# Reshaping a minibinder against a clostridial DUF1450 protein

A valine sits in a loop with a proline on one side, a glycine on the other and a cysteine just beyond each. It is the landmark of our site on the DUF1450 domain-containing protein from Clostridium, which we approach with a three-helix minibinder of 89 residues. All structures and binding outcomes here come from computation, with nothing measured.

Target sequence: MIKRVGVKFCGNCNPHINTAFLLEQLKNSSRDMKFVCWEKNKYDILLLLNSCPVGCATRPEFDGPLVIVTSDSVNYLPVSFEKIVNEILKALRQKF

Starting binder: SELEERLRREQRMLGMFKYFLEKYGPKKYSKEELKEKMREFEEIAREIHEMENRGVPPEEIIKRLLEFFEKHREIMEEAERVVEEERRQ

In silico complex, binder last:
Amino acid sequence: MIKRVGVKFCGNCNPHINTAFLLEQLKNSSRDMKFVCWEKNKYDILLLLNSCPVGCATRPEFDGPLVIVTSDSVNYLPVSFEKIVNEILKALRQKF
Amino acid sequence: SELEERLRREQRMLGMFKYFLEKYGPKKYSKEELKEKMREFEEIAREIHEMENRGVPPEEIIKRLLEFFEKHREIMEEAERVVEEERRQ
Repeated sequence: MIKRVGVKFCGNCNPHINTAFLLEQLKNSSRDMKFVCWEKNKYDILLLLNSCPVGCATRPEFDGPLVIVTSDSVNYLPVSFEKIVNEILKALRQKF
Repeated sequence: SELEERLRREQRMLGMFKYFLEKYGPKKYSKEELKEKMREFEEIAREIHEMENRGVPPEEIIKRLLEFFEKHREIMEEAERVVEEERRQ
């Protein structure tokens, strides 16, 4: 069964990374997930993609599992640029 | 550099502050208190982003963040504890 991952981007007030490109990498590296716009779709897991280290994306009303990505962390655990895609997928799969 | 890495760490701490307020704040604070704390977050976040955009040296940005964390020491300590606990699950 494919899990639906709702994606919310921050407002890009101070971008350190390209979160649109990061999302494309996530889509291309997984077959067990469908990434959807959080505003237009139902989803099982919420993914917040922030382009800076602070993470300013406002948490929407959603009581389910959440993964927060900043420019250099996943759930506030520091992650190198080379490993961030795999760490995001790992964190998402832990919420299945 | 070490200084830039430290700045990113302090910015992550600010993110944990926001996370704590959003998830646990409604249970811990009145609506009025929570609104004020969120306003303080938005103000410091805007200030830090503007300082970065102007090219302010990392040392000055870190100092500003440390002042904010000292003002909100109890929240920061609890936010760090909660985030660490949630990672282990």

Every substitution is in the binder. Each mutant is built on, and compared with, the baseline: the best design up to that point.

## Leu14→Tyr

What does an aromatic ring do at this position in helix 1?

Prediction: The modelled interaction gets much weaker. Leu14 rests against the target's landmark Val54, a natural pairing of aliphatic side chains. With tyrosine, the binder cannot be placed reliably, perhaps because the longer, rigid side chain does not fit.

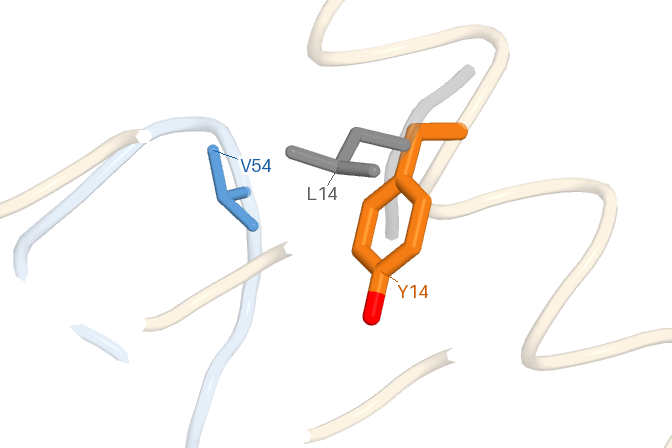
Leu14→Tyr beside the target's Val54, with the old side chain gray, the new one orange and target residues blue. Throughout, dashed lines are the polar contacts of just the one model drawn; the text follows the consensus of the predictions, so the two can differ.

## Lys18→Gly + Met38→Lys + Asn53→Asp

How do a glycine in helix 1 and two new charges in helix 2 fare?

Prediction: Computed binding goes down. Lys18 lies along the target's Cys56 and hydrogen-bonds to the backbone of its Ala57; glycine keeps neither contact. Position 38 stays off the interface. Asp53 gains a hydrogen bond to the target's Asn14, but the binder's Glu52 loses its own. Removing the lysine is a plausible cause, though it is not tested alone.

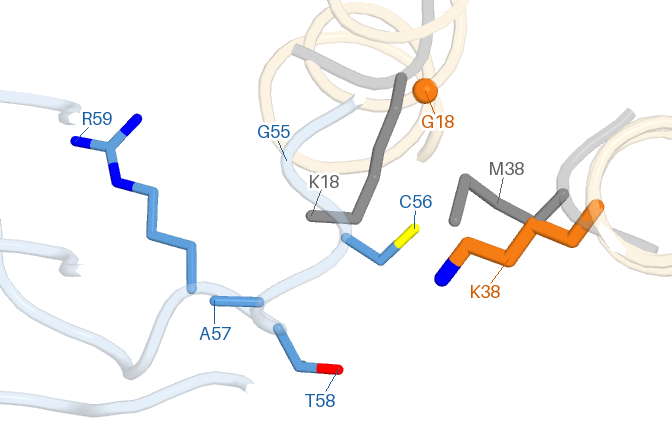
Lys18→Gly + Met38→Lys, with target residues Gly55 to Arg59.

## Gly15→Val

What happens when this helix 1 glycine gains a side chain?

Prediction: The substitution is predicted to be damaging. Gly15 makes a backbone hydrogen bond to the target's Tyr76, while the valine mutant has no dependable docking position. The helix probably passes too close to the target here for a branched side chain.

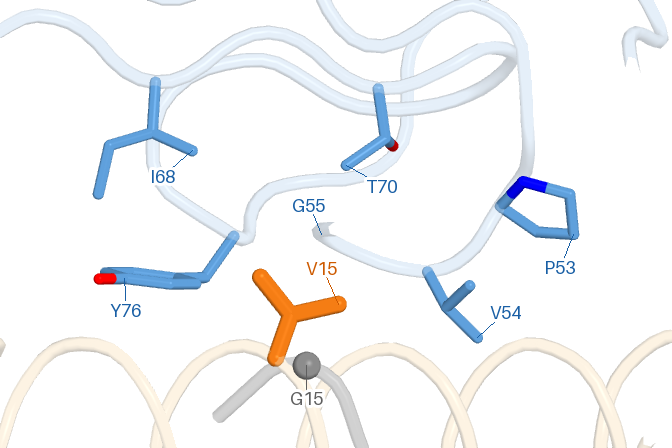
Gly15→Val among the target's Val54, Ile68 and Tyr76.

## Arg8→Tyr + Arg12→Ile + Gly15→Phe

What if this face of helix 1 becomes more hydrophobic?

Prediction: The modelled interface deteriorates sharply, leaving no trustworthy arrangement of the pair. Both arginines form salt bridges with the target's Asp72, which neither replacement can do. Phenylalanine also brings bulk where Gly15 approaches the target's Tyr76. Either lost charge or crowding could be responsible.

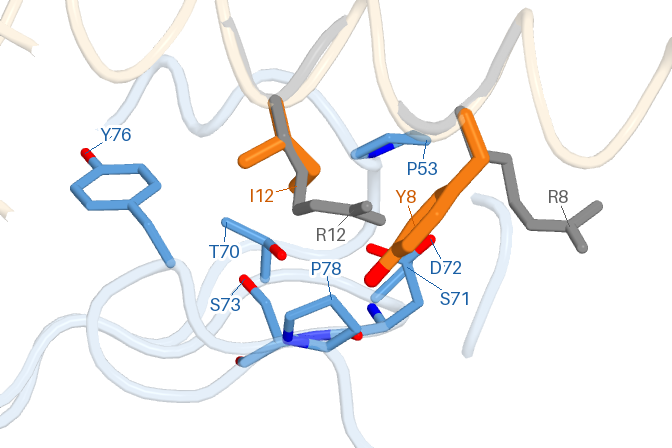
Arg8→Tyr + Arg12→Ile near the target's Asp72 and Pro78, with the mutant laid onto the baseline pose.

## Arg8→Tyr + Lys18→Asn + His49→Trp

What comes of two larger rings and a shorter polar side chain?

Prediction: Computed binding falls steeply, and the binder's placement becomes uncertain. Tyr8 cannot form a salt bridge with the target's Asp72, and Asn18 may be too short for its Ala57 backbone. In helix 2, tryptophan could crowd the spot where His49 meets the target's Cys13 and Asn14.

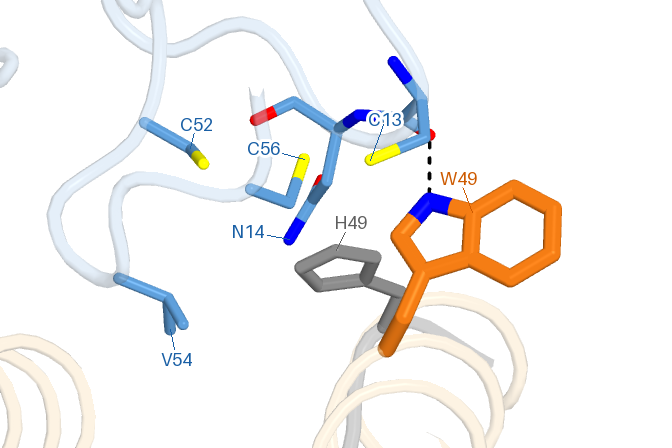
His49→Trp next to the target's Cys13 and Asn14.

## Lys18→Leu + Phe41→His

How does the binder respond when one position loses polarity and another gains it?

Prediction: The pair is predicted to be very damaging, with no convincing complex. Leucine lacks the amine that Lys18 offers the target's backbone. Phe41, in helix 2, covers the target's Val54, and a smaller, polar histidine is probably a poorer partner for that greasy side chain.

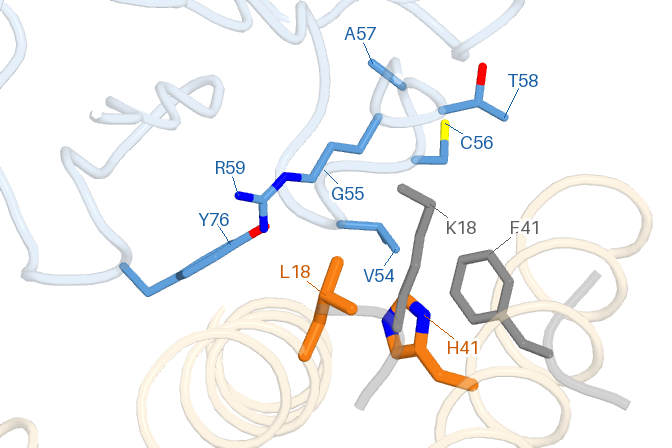
Lys18→Leu + Phe41→His around the target's Val54, Cys56 and Ala57.

## Lys18→Ile + Tyr19→Trp + Arg87→Thr

What follows from changing two neighbours in helix 1 and the end of helix 3?

Prediction: A far weaker modelled interaction results, without a settled binding mode. Isoleucine cannot supply the lysine's hydrogen bond. Tyr19 nestles against the target's Ile68 and Tyr76, where tryptophan needs more room, and threonine is much shorter than the Arg87 that reaches the target's Leu77. Their separate effects are unknown.

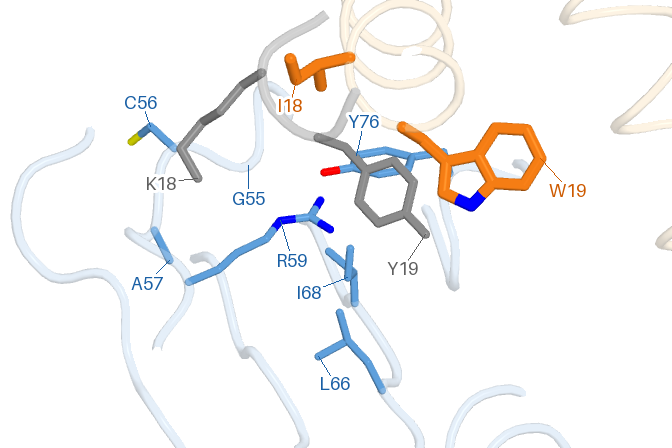
Tyr19→Trp + Lys18→Ile facing the target's Cys56, Ile68 and Tyr76.

## Ala45→Tyr

What does a large side chain do in place of this helix 2 alanine?

Prediction: The modelled interface improves. Ala45 makes no lasting contact, whereas tyrosine reaches the target's Cys13, Cys52, Val54 and Cys56. The ring appears to fill vacant space over a patch whose sulfur atoms and methyl groups suit an aromatic face. The binder's Arg12 also picks up the target's Ser73. This mutant becomes the baseline.

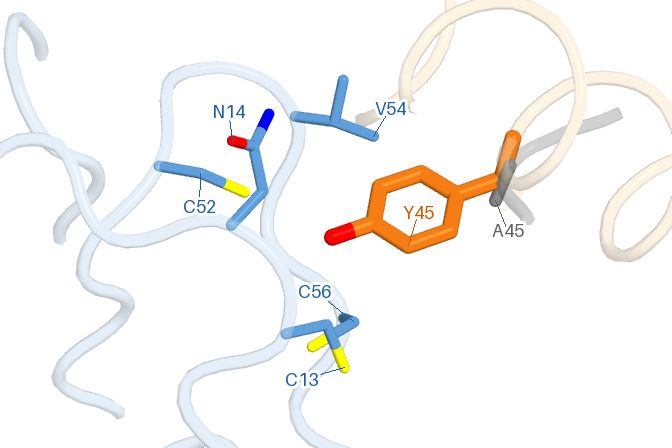
Ala45→Tyr with the target's Cys13, Cys52, Val54 and Cys56.

## Leu3→Glu

Does a negative charge near the start of helix 1 matter?

Prediction: It is predicted to be tolerated, leaving computed binding about level. Neither side chain engages the target, which likely explains the indifference. The baseline keeps Leu3.

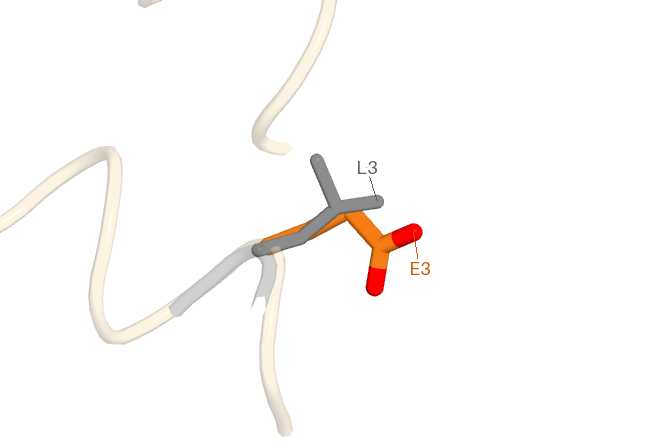
Leu3→Glu, with no target residue close enough to draw.

## Arg12→Lys

How does one positive side chain compare with another?

Prediction: Computed binding goes down sharply. Arg12 forms a salt bridge with the target's Asp72 and leans on its Ser73, Tyr76 and Pro78. Lysine retains only Tyr76. Charge alone seems insufficient: arginine's reach and flat guanidinium group probably let it pair with the acid while covering the nearby rings.

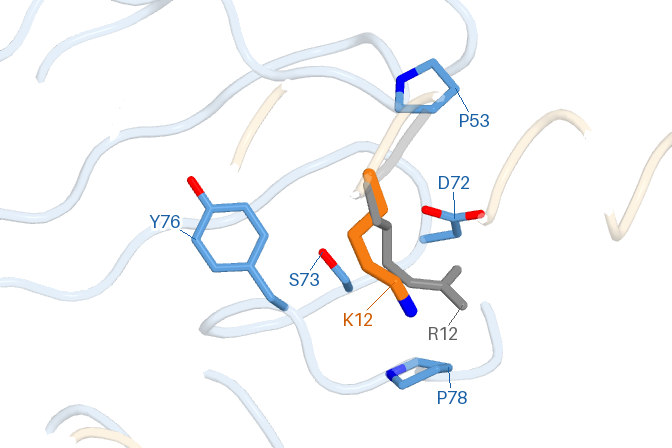
Arg12→Lys near the target's Asp72, Ser73, Tyr76 and Pro78.

## Lys18→Tyr + Val83→Leu + Arg87→Gln

What is the effect of a ring in helix 1 and two changes in helix 3?

Prediction: The modelled interface deteriorates badly, and no reliable complex emerges. Tyrosine replaces the flexible lysine beside the target's Cys56, while leucine enlarges a residue already touching its Tyr76. In this baseline, Arg87 hydrogen-bonds to the target's backbone at Asn75 and Tyr76, which glutamine may not reach. Any of these could contribute.

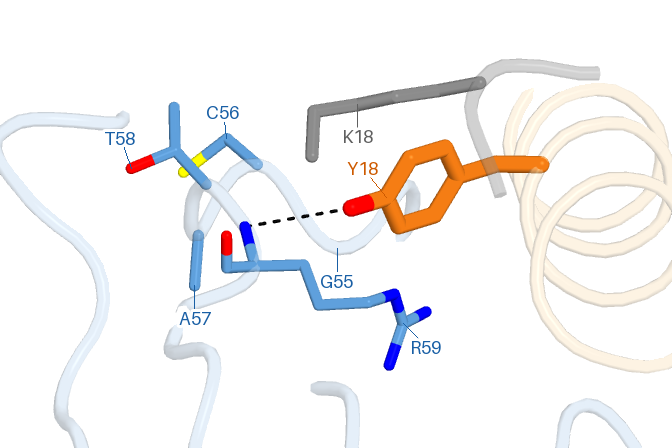
Lys18→Tyr alongside target residues Gly55 to Arg59.

## Gln11→Lys + Leu14→Asn + Lys18→Arg

How does a more polar helix 1 perform?

Prediction: The modelled interaction gets far weaker. Lys11 preserves the glutamine's contacts with the target's Pro53 and Val54, but Asn14 in the binder lets go of Val54. Arg18 merely grazes the target's Gly55 and Cys56, without the Ala57 hydrogen bond. The binder's Gly15 also loses its bond to the target's Tyr76, suggesting that the helix sits differently.

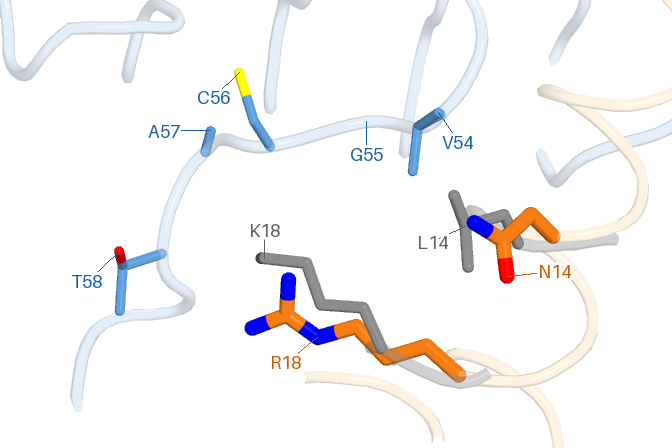
Lys18→Arg + Leu14→Asn opposite the target's Val54, Cys56 and Ala57.

## Glu10→Tyr + His49→Asn + Phe69→Lys

What happens with one substitution in each helix?

Prediction: Together they are predicted to be advantageous, and all three enter the baseline. Positions 10 and 69 stay clear of the target. Asn49, whose amide suits another amide, keeps the histidine's hydrogen bond and contact with the target's Asn14, but drops the bond to its Cys13 backbone. The binder's Arg8, Arg12 and Tyr19 each shed a contact too, so the contacts do not explain the gain.

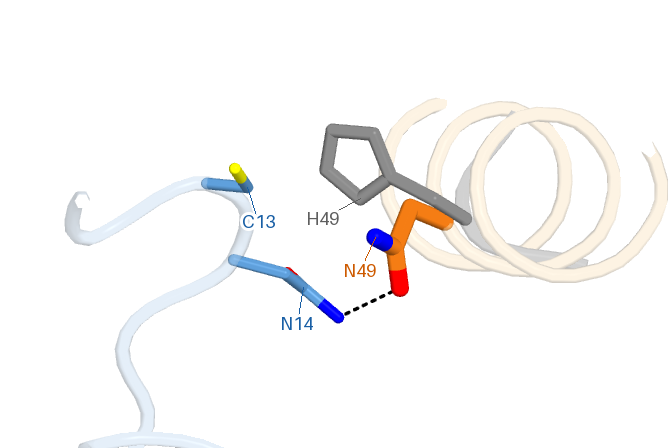
His49→Asn beside the target's Cys13 and Asn14.

## Glu4→Met + Arg87→Leu

What if a charge near each end of the binder turns hydrophobic?

Prediction: The modelled interaction gets stronger. Arg87 touches the target's Asn75 and Leu77; Leu87 instead settles against the nonpolar strand residues Leu66 and Ile68, along with Asn75, and makes backbone hydrogen bonds to the target's Asn75 and Lys95. The binder's Arg88 takes over the Leu77 contact and bonds to the target's backbone at Asn75 and Tyr76.

Position 4 is off the interface, so leucine is the likelier contributor, though it is not isolated. Both substitutions are carried forward.

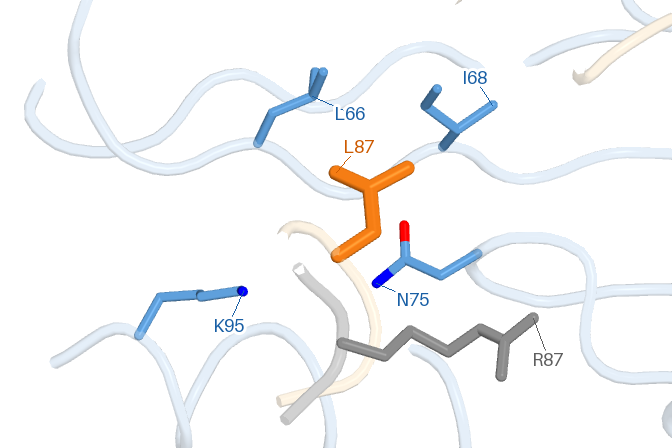
Arg87→Leu with the target's Leu66, Ile68, Asn75 and Lys95, the old binder laid onto the new pose.

## Asn49→Glu + Leu87→Gln

How do an acid in helix 2 and an amide in helix 3 fare?

Prediction: Computed binding drops a long way. Glu49 still meets the target's Asn14, now bonding to its backbone, and touches its Cys13, which the binder's Tyr45 loses. Gln87 leaves the target's Leu66 and Ile68 for Asn75 and Leu77, consistent with that strand patch preferring a nonpolar partner. The binder's Lys18 and Arg88 each lose a hydrogen bond as well.

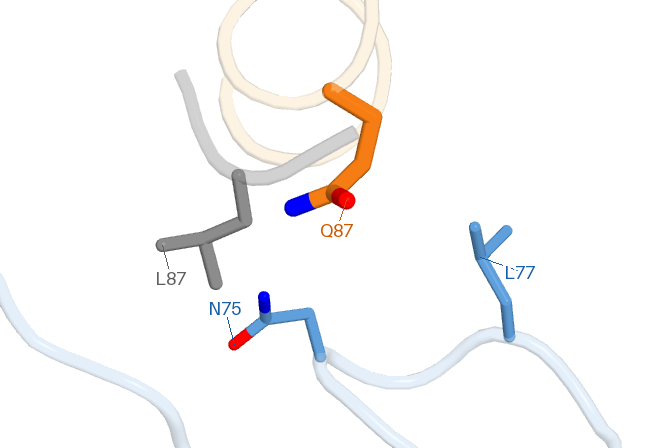
Asn49→Glu + Leu87→Gln, showing position 87 by the target's Asn75 and Leu77, with the old binder laid onto the new pose.

## Arg12→Val + Leu87→Thr + Arg88→Val

What do three short, branched side chains bring?

Prediction: They are predicted to be severely damaging. Val12 keeps the target's Tyr76 but loses Pro78 and the Asp72 salt bridge. Thr87 bonds to the target's Asn75 backbone and touches Leu77, abandoning Leu66 and Ile68. Val88 disengages altogether. The binder's Lys23 also ends up near the target's like-charged Arg59, so several liabilities coincide.

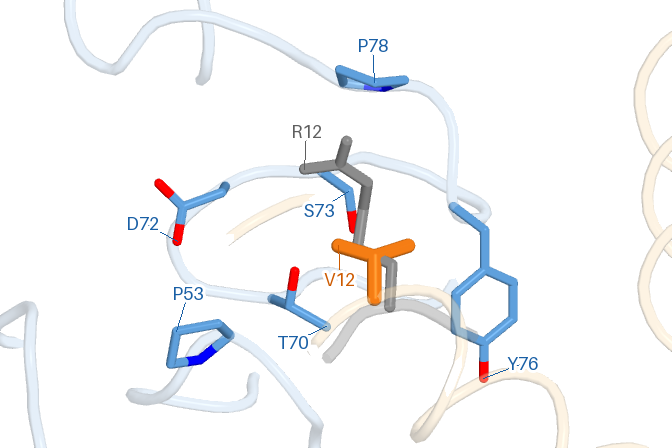
Arg12→Val near the target's Asp72, Tyr76 and Pro78.

## Gly15→Val + Glu22→Trp + Asn49→Ser

What results from enlarging two residues and trimming a third?

Prediction: The modelled interface gets much worse, with no credible placement. Val15 was already unfavorable alone in an earlier baseline. Tryptophan removes the carboxylate of Glu22, which lies on the target's Thr58 and bonds to its Arg59 backbone. Serine may fall short of the target's Asn14.

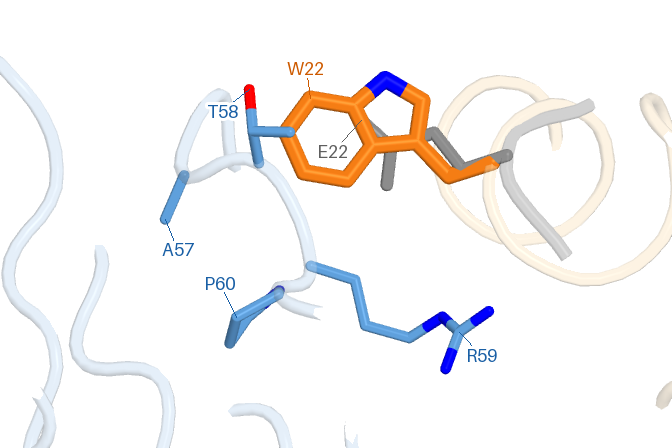
Glu22→Trp by the target's Thr58 and Arg59, with the mutant laid onto the baseline pose.

## Lys18→Glu + Arg88→Trp

What happens when one positive charge is reversed and another becomes aromatic?

Prediction: Computed binding plunges, and the docking becomes unreliable. Lys18 now hydrogen-bonds to the target's backbone at both Cys56 and Ala57, presumably through carbonyl oxygens, to which a carboxylate cannot donate. Tryptophan is likewise unlikely to reproduce Arg88's bonds to the target's Asn75 and Tyr76.

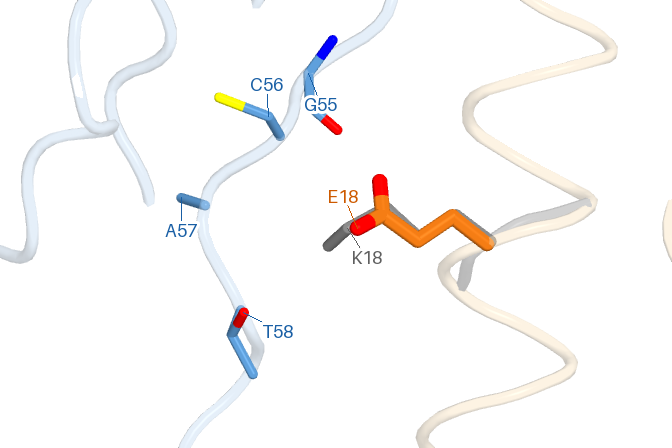
Lys18→Glu near the target's Cys56 and Ala57, with the mutant laid onto the baseline pose.

## Glu52→Leu

How does leucine compare with glutamate at this helix 2 position?

Prediction: The modelled interaction gets weaker. Glu52 hydrogen-bonds to the target's Asn14, which leucine only brushes, and the binder's Arg8 slips off the target's Pro53. This edge of the site seems to prefer a hydrogen-bonding partner.

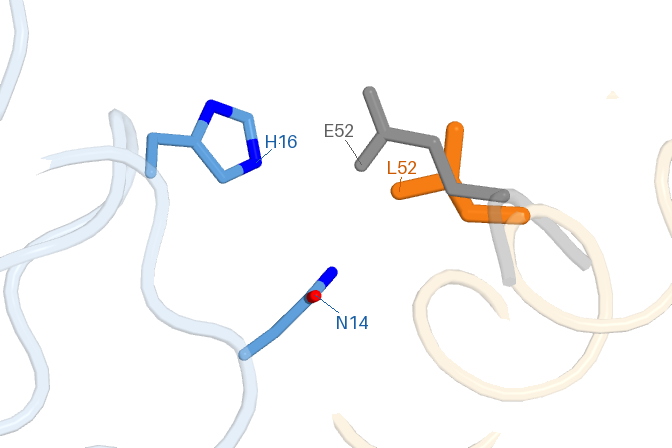
Glu52→Leu beside the target's Asn14 and His16.

## The resulting design

The best design carries Glu4→Met + Glu10→Tyr + Ala45→Tyr + His49→Asn + Phe69→Lys + Arg87→Leu. Its predicted binding is far better than the starting binder's, and its interface is modelled with confidence.

Final binder: SELMERLRRYQRMLGMFKYFLEKYGPKKYSKEELKEKMREFEEIYREINEMENRGVPPEEIIKRLLEFKEKHREIMEEAERVVEEELRQ

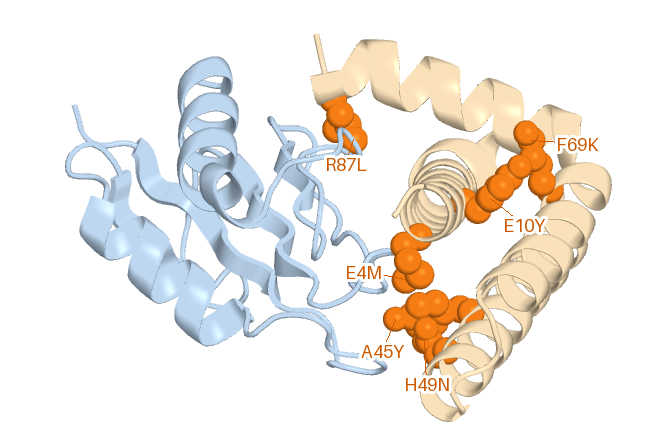
The final complex, with the target pale blue, the binder pale orange and side chains that differ from the start as orange spheres.

## What this target wants

The predictions favor a hydrophobic cover for the target's Val54, made from the binder's Leu14, Phe41 and Tyr45, with Gln11 alongside. Tyr45, which also spans three target cysteines, is the only gain traced to a single substitution. A second nonpolar patch, the target's Leu66 and Ile68, appears to suit the binder's Tyr19 and Leu87, while Met16 and Val83 meet the target's Tyr76.

Around these patches, the predictions favor specific polar partners: Arg12 for the target's Asp72, Asn49 and Glu52 for its Asn14, and Lys18, Glu22 and Arg88 for its loop backbones. Every mutant that replaces Lys18 fares worse, although each carries other substitutions too.

The clearest things to avoid, each predicted to be damaging on its own, are tyrosine at binder position 14, valine in place of Gly15, lysine in place of Arg12 and leucine in place of Glu52.